The binder covers a patch of the leucine-responsive regulatory protein from Pseudomonadota where a helix lies beside a strand and the loop that follows it. The patch mixes hydrophobic side chains, charged groups and exposed backbone.

Target sequence: MDVFDRKILSALQHDGRLTNGELAERVGLSSSQCSRRRTQLELSGVIEGYVARVNPLKVGIALTSMISVTLNNHNESNAEDLRKLLKSNEKVLDAYALTGEMDYHIKVVSADLEDLSDFINKVLLSHDAVQNVRTSIALGTIKSSTVLPLDQA

Starting binder, an 81-residue minibinder: GEAERAVDRLRVYLMLLESLGRDSDYPEEEIRRLESEAREVLRAAREGGDPEDIRERAEELIERMDDYLEEVIRELRRRAQ

Predicted starting complex, target first:
Amino acid sequence: MDVFDRKILSALQHDGRLTNGELAERVGLSSSQCSRRRTQLELSGVIEGYVARVNPLKVGIALTSMISVTLNNHNESNAEDLRKLLKSNEKVLDAYALTGEMDYHIKVVSADLEDLSDFINKVLLSHDAVQNVRTSIALGTIKSSTVLPLDQA
Amino acid sequence: GEAERAVDRLRVYLMLLESLGRDSDYPEEEIRRLESEAREVLRAAREGGDPEDIRERAEELIERMDDYLEEVIRELRRRAQ
């Protein structure tokens, strides 16, 4: 991946709707060169896709919560089952397996406290793999970015 | 049953209240009152109290805790602005 590919990725991370002509102007290549490079980045999986960013409050998602989970360390089959449930649950935006004392950290969105409580009870606390849950509700968003710093990779 | 589900919901609301109480200096007395009432209902459930009475008490308390937590979250968000 060369400097031109990095410039294309950087531009697209800020505006995925850019045309190949618009990319060409920003990157200093021809439109056809941008088209070929963009296609290769997509085919290789460097570009995973394009999505809209949605304002959660404007669509009725009032709460974002950070939930830390510890697992019972006795049954890998139950842990795998929980991971599958987390992957498929639409309220879970992020889920990470972690080093340290807490096993998972997940980011959950909900319409309100009742919705959050239902998720915690029905998905987490009712699951045999789960030992303990700690929840923090986000009071505000200081920063939420999907833009990777490509000039240092 | 339904009493068990209400008790489970109450336990989560108590957890959420405790989390927010650490972040707010005010009003600490209302938080303590709600926590005490929740623990009393939970104790009654463990001791085999009447399921319908337990369910009703839990649901009524959850509504109060929900209203209070919503107000506290709104205030904390305002201060973070």
């Amino acid at each position: 991946m060369d400097v031109f590919d990095r410039k294309i990725l950087s531009a697209l991370q800020h505006d995925g709707r850019l045309t190949n002509g618009e990319l060409a102007e920003r990157v200093g290549l021809s439109s056809s060169q941008c088209s070929r490079r963009r296609t290769q980045l997509e085919l290789s999986g460097v570009i995973e896709g394009y999505v809209a960013r949605v304002n959660p409050l404007k669509v009725g998602i009032a709460l974002t919560s950070m939930i830390s989970v510890t697992l019972n360390n006795h049954n890998e089959s139950n842990a795998e089952d929980l991971r599958k449930l987390l992957k498929s649950n639409e309220k879970v935006l992020d889920a990470y397996a972690l080093t340290g004392e807490m096993d998972y950290h997940i980011k959950v969105v909900s319409a309100d406290l009742e919705d959050l409580s239902d998720f915690i009870n029905k998905v987490l606390l009712s699951h045999d793999a789960v030992q303990n849950v700690r929840t923090s509700i986000a009071l505000g968003t200081i920063k939420s970015s999907t833009v990777l710093p490509l000039d240092q990779a | 049953g339904e009493a068990e589900r209400a008790v489970d919901r109450l336990r989560v609301y108590l957890m959420l209240l405790e989390s927010l109480g650490r972040d707010s200096d005010y009003p600490e007395e209302e938080i303590r009152r709600l926590e005490s009432e929740a623990r009393e209902v939970l104790r009654a459930a463990r001791e085999g109290g009447d399921p319908e009475d337990i369910r009703e008490r839990a649901e009524e308390l959850i509504e109060r805790m929900d209203d209070y937590l919503e107000e506290v979250i709104r205030e904390l968000r305002r201060r973070a602005q």

Nothing here is measured; all structures and effects on binding are predicted. Each trial is compared with the reference, the best design so far. Every swap is in the binder, while A62, L63 and all residues numbered above 100 belong to the target.

## Trial 1: positions 13, 76 and 77

Together, Y13->R, L76->F and R77->G weaken predicted binding. In helix 1, R13 gains a salt bridge to E114 and a hydrogen bond to S117, but loses the tyrosine's packing against L113. In helix 3, F76 reaches G140 as well as L139, G77 gives up A62 and L139, and I73 leaves L113. The lost packing may outweigh the gains, though no single swap can be blamed.

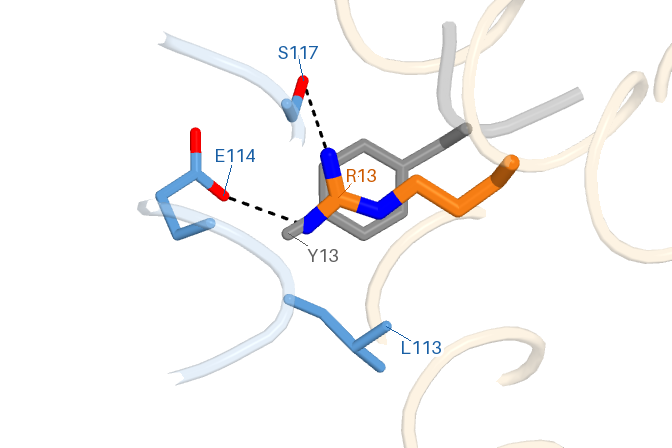
Y13->R beside target L113, E114 and S117, with the old side chain gray, the new one orange and the target's residues blue. Only one of the repeated predictions is pictured each time, with dashes for its possible hydrogen bonds; the text follows the consensus of the predictions, so the two can differ.

## Trial 2: positions 9, 70 and 76

When R9->S, E70->Y and L76->F enter the reference, predicted binding holds steady. Helix 1 trades the salt bridge between R9 and E114 for a hydrogen bond to S117. Y70 only grazes L113, which E70 rested against, and I73 loses it, while F76 adds G140. Gains and losses may cancel, and the starting design stays.

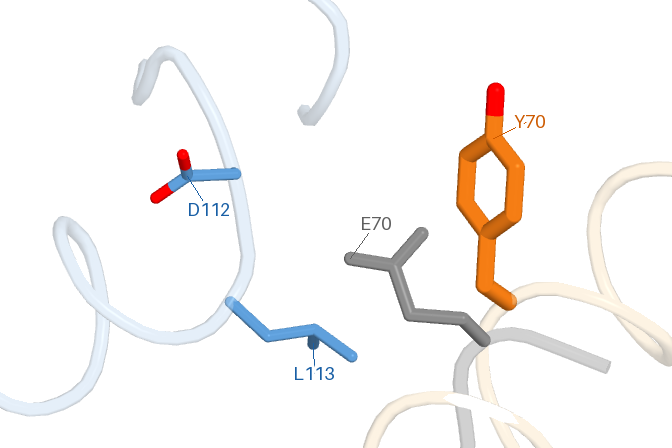
E70->Y near target D112 and L113.

## Trial 3: position 69

Put L69->N into the binder, and predicted affinity falls. L69, in helix 3, lies against L113, whereas the variant cannot be placed reliably on the target. A polar amide is probably a poor partner for that leucine.

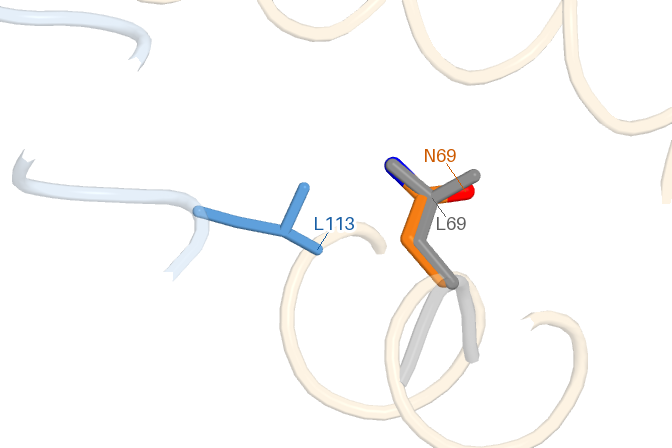
L69->N beside target L113.

## Trial 4: positions 8, 12 and 76

The swaps D8->N, V12->I and L76->D loosen the binder's modelled hold. In helix 1, N8 loses a faint contact with N121, while I12 keeps S117 and I120 and adds N121 and L125. Elsewhere, L20 gains L139 and I73 loses L113. D76 still meets L139, but a carboxylate against a leucine is a plausible cost.

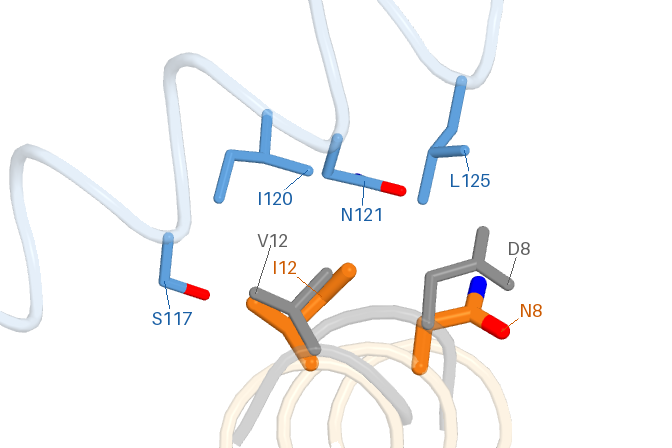
V12->I and D8->N with target S117, I120, N121 and L125.

## Trial 5: positions 9, 70 and 73

With R9->K, E70->R and I73->R in place, predicted binding is far weaker than for the reference. Beforehand, R9 pairs with E114, and E70 and I73 flank L113. Afterwards, no dependable complex emerges, so the new contacts are unknown.

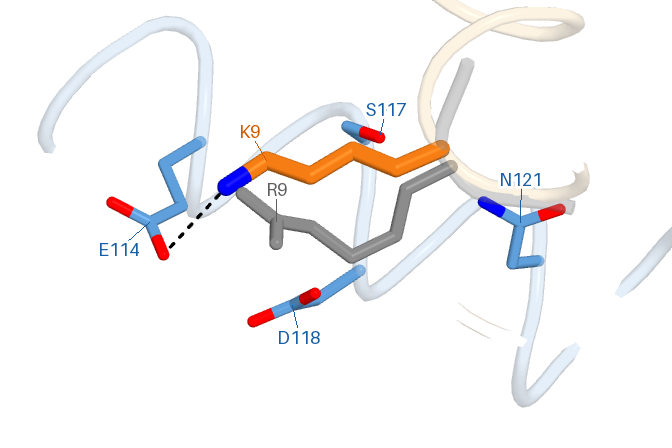
R9->K near target E114, S117, D118 and N121.

## Trial 6: position 9

In silico, the R9->K variant's affinity is on par with the reference. Lysine preserves the positive charge and the salt bridge to E114. This suggests that the loss in trial 5 comes from the arginines at 70 and 73, one or both, bringing charge to hydrophobic L113.

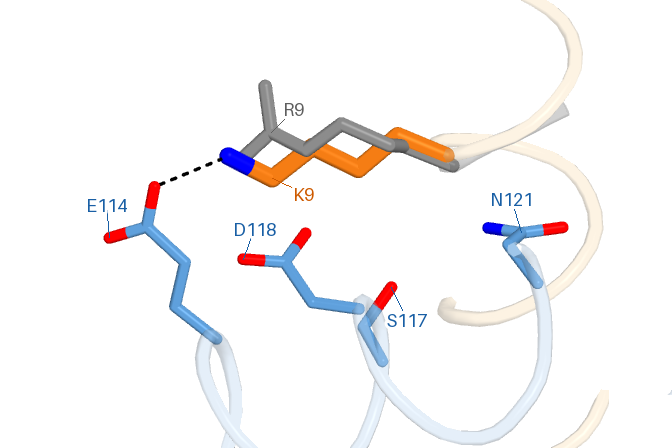
R9->K with target E114, S117, D118 and N121.

## Trial 7: positions 19, 66 and 80

What S19->E, D66->R and A80->Y do to predicted binding is strengthen it. In helix 1, E19 replaces a hydrogen bond to the T135 backbone with packing there and a salt bridge to R134. In helix 3, R66 pairs with E114, where aspartate offered a like charge, and Y80 reaches L139 and G140, which alanine did not. Y13 loses L113, and L16 loses L116.

Complementary charges and added packing could each help. All three swaps pass into the new reference.

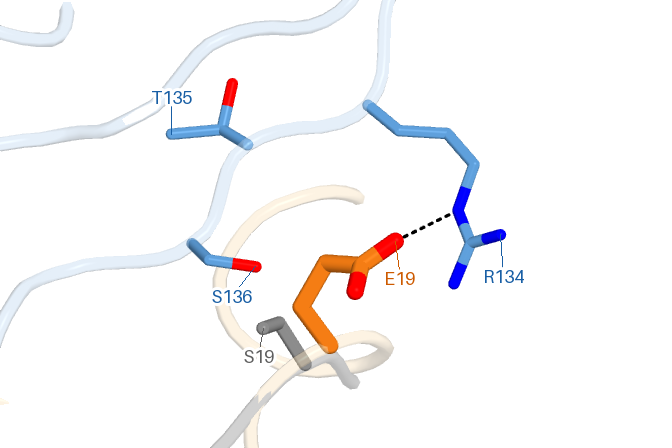
S19->E beside target R134, T135 and S136.

## Trial 8: position 16

When L16->F is introduced, predicted binding improves. The leucine, in helix 1, contacts only T135 in the reference. Phenylalanine spans L113, L116, S117, I120 and T135, and Y13 regains L113. The larger ring appears to fill a mostly hydrophobic space between the target's helix and strand. F16 is carried forward.

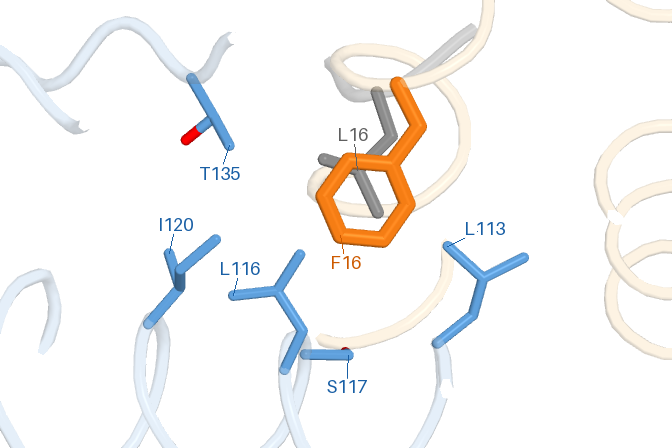
L16->F among target L113, L116, S117, I120 and T135.

## Trial 9: positions 8, 15 and 53

Put D8->A, M15->Q and D53->E into the binder, and predicted affinity holds. Position 8 now bonds to N121 through its backbone, which alanine can also do. In helix 1, Q15 exchanges methionine's packing against V133 for a hydrogen bond to its backbone. Position 53 stays off the interface. The reference is unchanged.

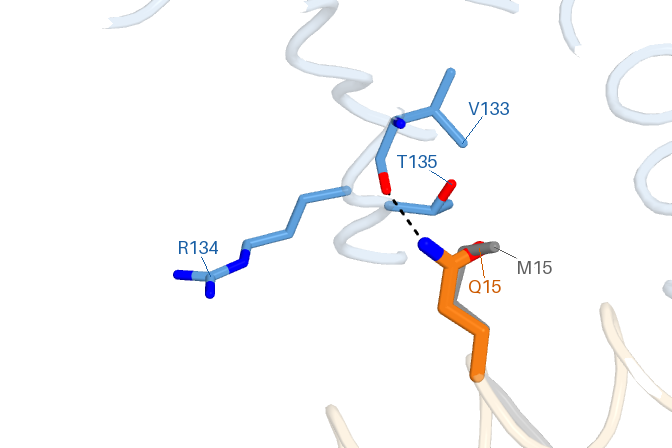
M15->Q near target V133, R134 and T135.

## Trial 10: positions 8, 15 and 77

The swaps D8->A, M15->Q and R77->S leave the modelled hold neither tighter nor looser. A8 and Q15 behave as before. R77 lies against L139 and bonds to the backbones of A62 and A138, while S77 bonds to the L139 backbone instead. That exchange may be roughly even, and none of these swaps is kept.

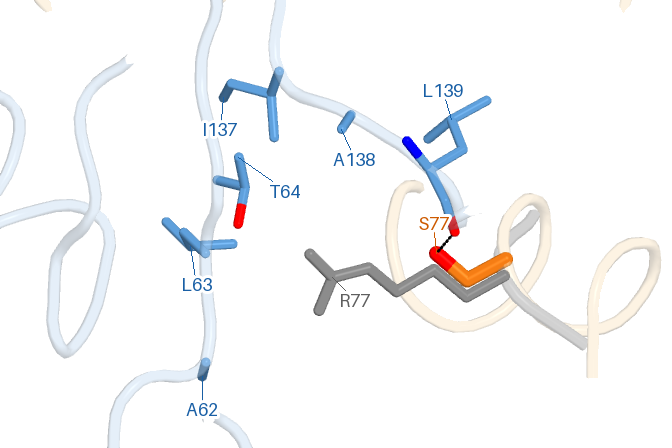
R77->S near target A62, L63 and the stretch from I137 to L139.

## Trial 11: position 16

With F16->D in place, predicted binding is much weaker than for the reference. The ring's broad contact shrinks to a light brush with L113 and T135, and Y13 loses its bond to the E114 backbone. Aspartate probably leaves the space unfilled and puts a charge in oily surroundings.

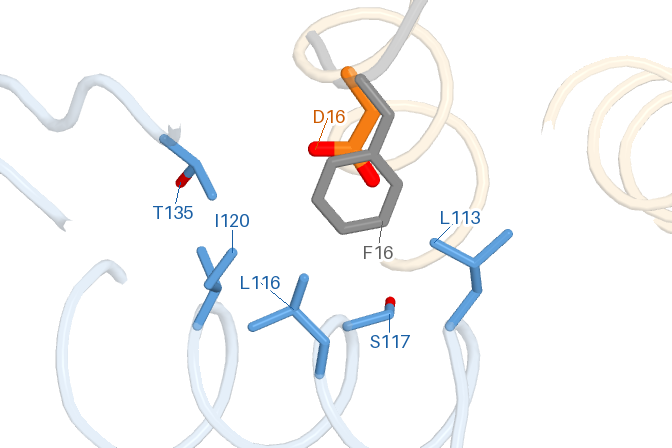
F16->D among target L113, L116, S117, I120 and T135.

## Trial 12: positions 16, 19 and 66

In silico, the variant with F16->P, E19->Q and R66->H falls far below the reference in affinity. Its position on the target is uncertain. The swaps remove the ring and the charges that paired with R134 and E114, and proline may also distort helix 1. Their shares cannot be separated.

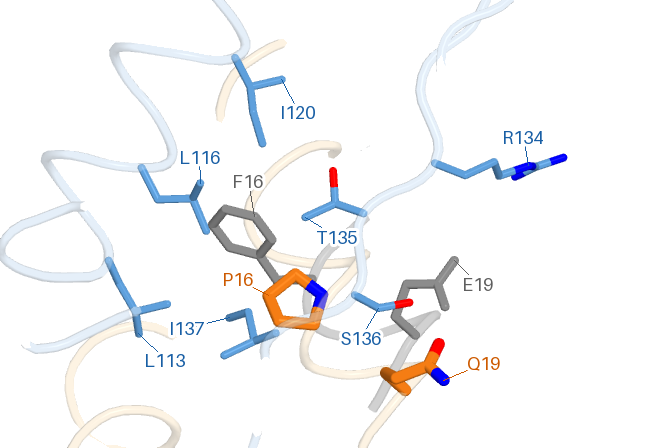
F16->P and E19->Q facing target residues that include L113, L116, I120 and R134.

## Trial 13: positions 8, 19 and 22

The effect of D8->Y, E19->D and R22->G is to weaken predicted binding. Y8 loses the backbone bond to N121. Yet D19 keeps the salt bridge to R134, and G22 removes a like charge near it, so the contacts explain little. Glycine might destabilize helix 1.

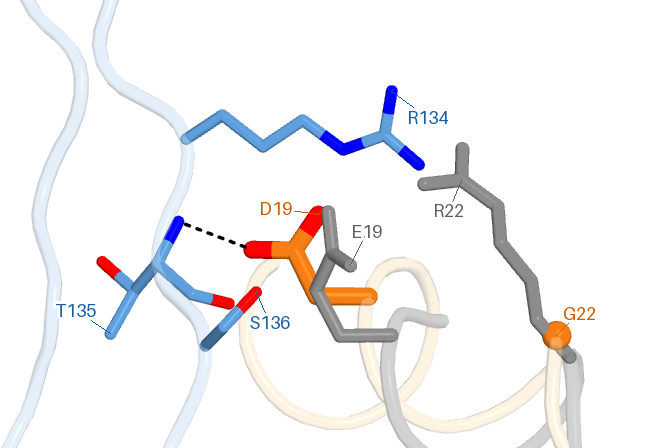
E19->D and R22->G near target R134, T135 and S136.

## Trial 14: position 77

When R77->S is introduced alone, predicted binding holds steady. A bond to the L139 backbone again replaces arginine's contacts with A62, A138 and L139. The long side chain seems dispensable, though the reference retains it.

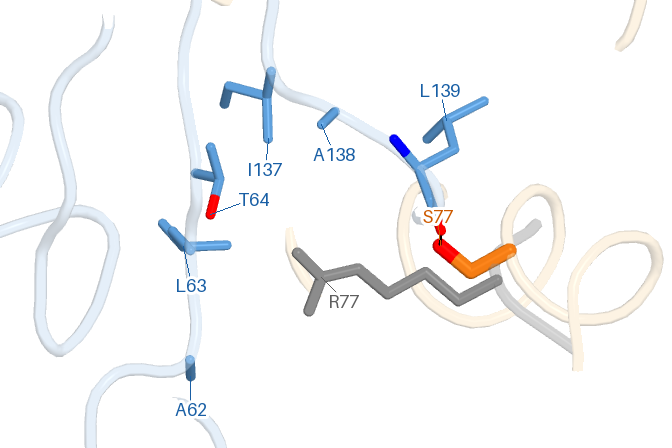
R77->S with target A62, L63, A138 and L139.

## Trial 15: position 8

Put D8->A alone into the binder, and predicted affinity stays level. The backbone bond to N121 survives, so the carboxylate apparently adds little. The reference keeps D8.

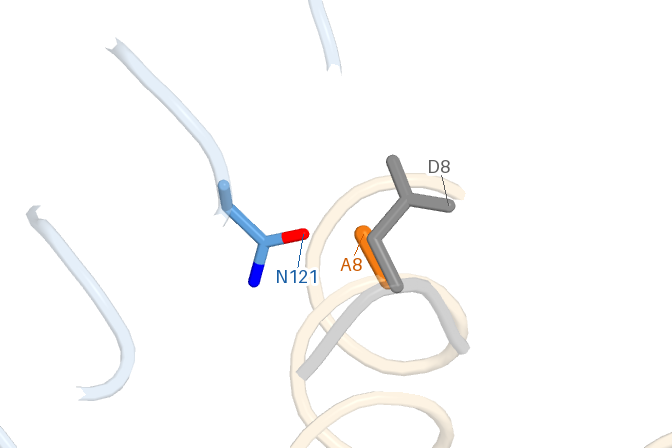
D8->A beside target N121.

## Trial 16: positions 8, 26 and 73

The swaps D8->A, Y26->V and I73->L tighten the modelled hold. A8 retains its bond to N121, and loop position 26 has no lasting target contact before or after. I73 only skims L113, I137 and L139, whereas L73 settles against L113. Leucine's shape may fit better, but an indirect effect of V26 cannot be excluded. All three swaps are kept.

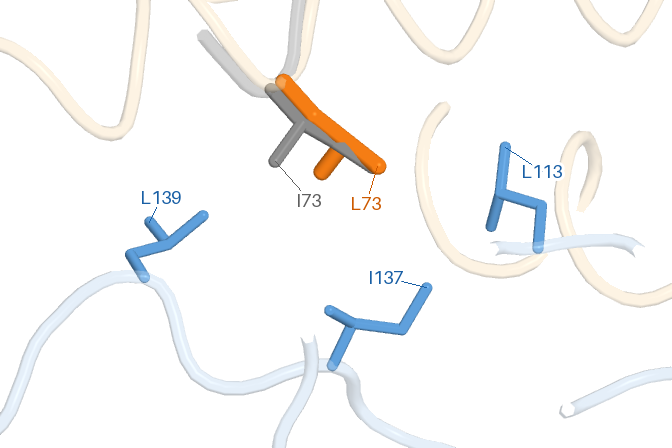
I73->L near target L113, I137 and L139.

## What the target wants

The best design comes from trial 16 and carries D8->A, L16->F, S19->E, Y26->V, D66->R, I73->L and A80->Y. It is predicted to bind far better than the start, with a confidently modelled interface.

Final sequence: GEAERAVARLRVYLMFLEELGRDSDVPEEEIRRLESEAREVLRAAREGGDPEDIRERAEELIERMRDYLEEVLRELRRRYQ

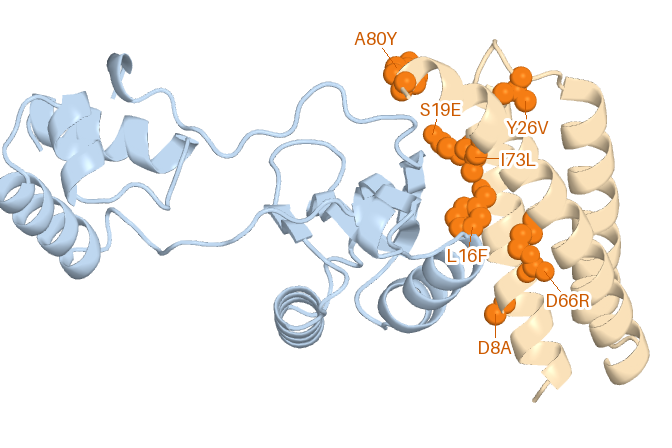
The final complex, with the target pale blue, the binder pale orange and side chains that differ from the start as orange spheres.

The predictions favor a hydrophobic center. Binder position 16 does best with phenylalanine against L113, L116 and I120, flanked by V12 and Y13. Leucines at 69 and 73 suit L113, while L76 and Y80 cover L139.

At the rim, they favor complementary charge, with E19 facing R134 and arginine or lysine at 9 facing E114. R66 belongs to an improving set, although its salt bridge is absent from the final model. Alanine at 8, glutamine at 15 and serine at 77 are tolerated.

The clearest things to avoid are aspartate at 16 and asparagine at 69. On the weaker evidence of combined swaps, the predictions also disfavor charge at 73 or 76, and proline or glycine in the contacting helices.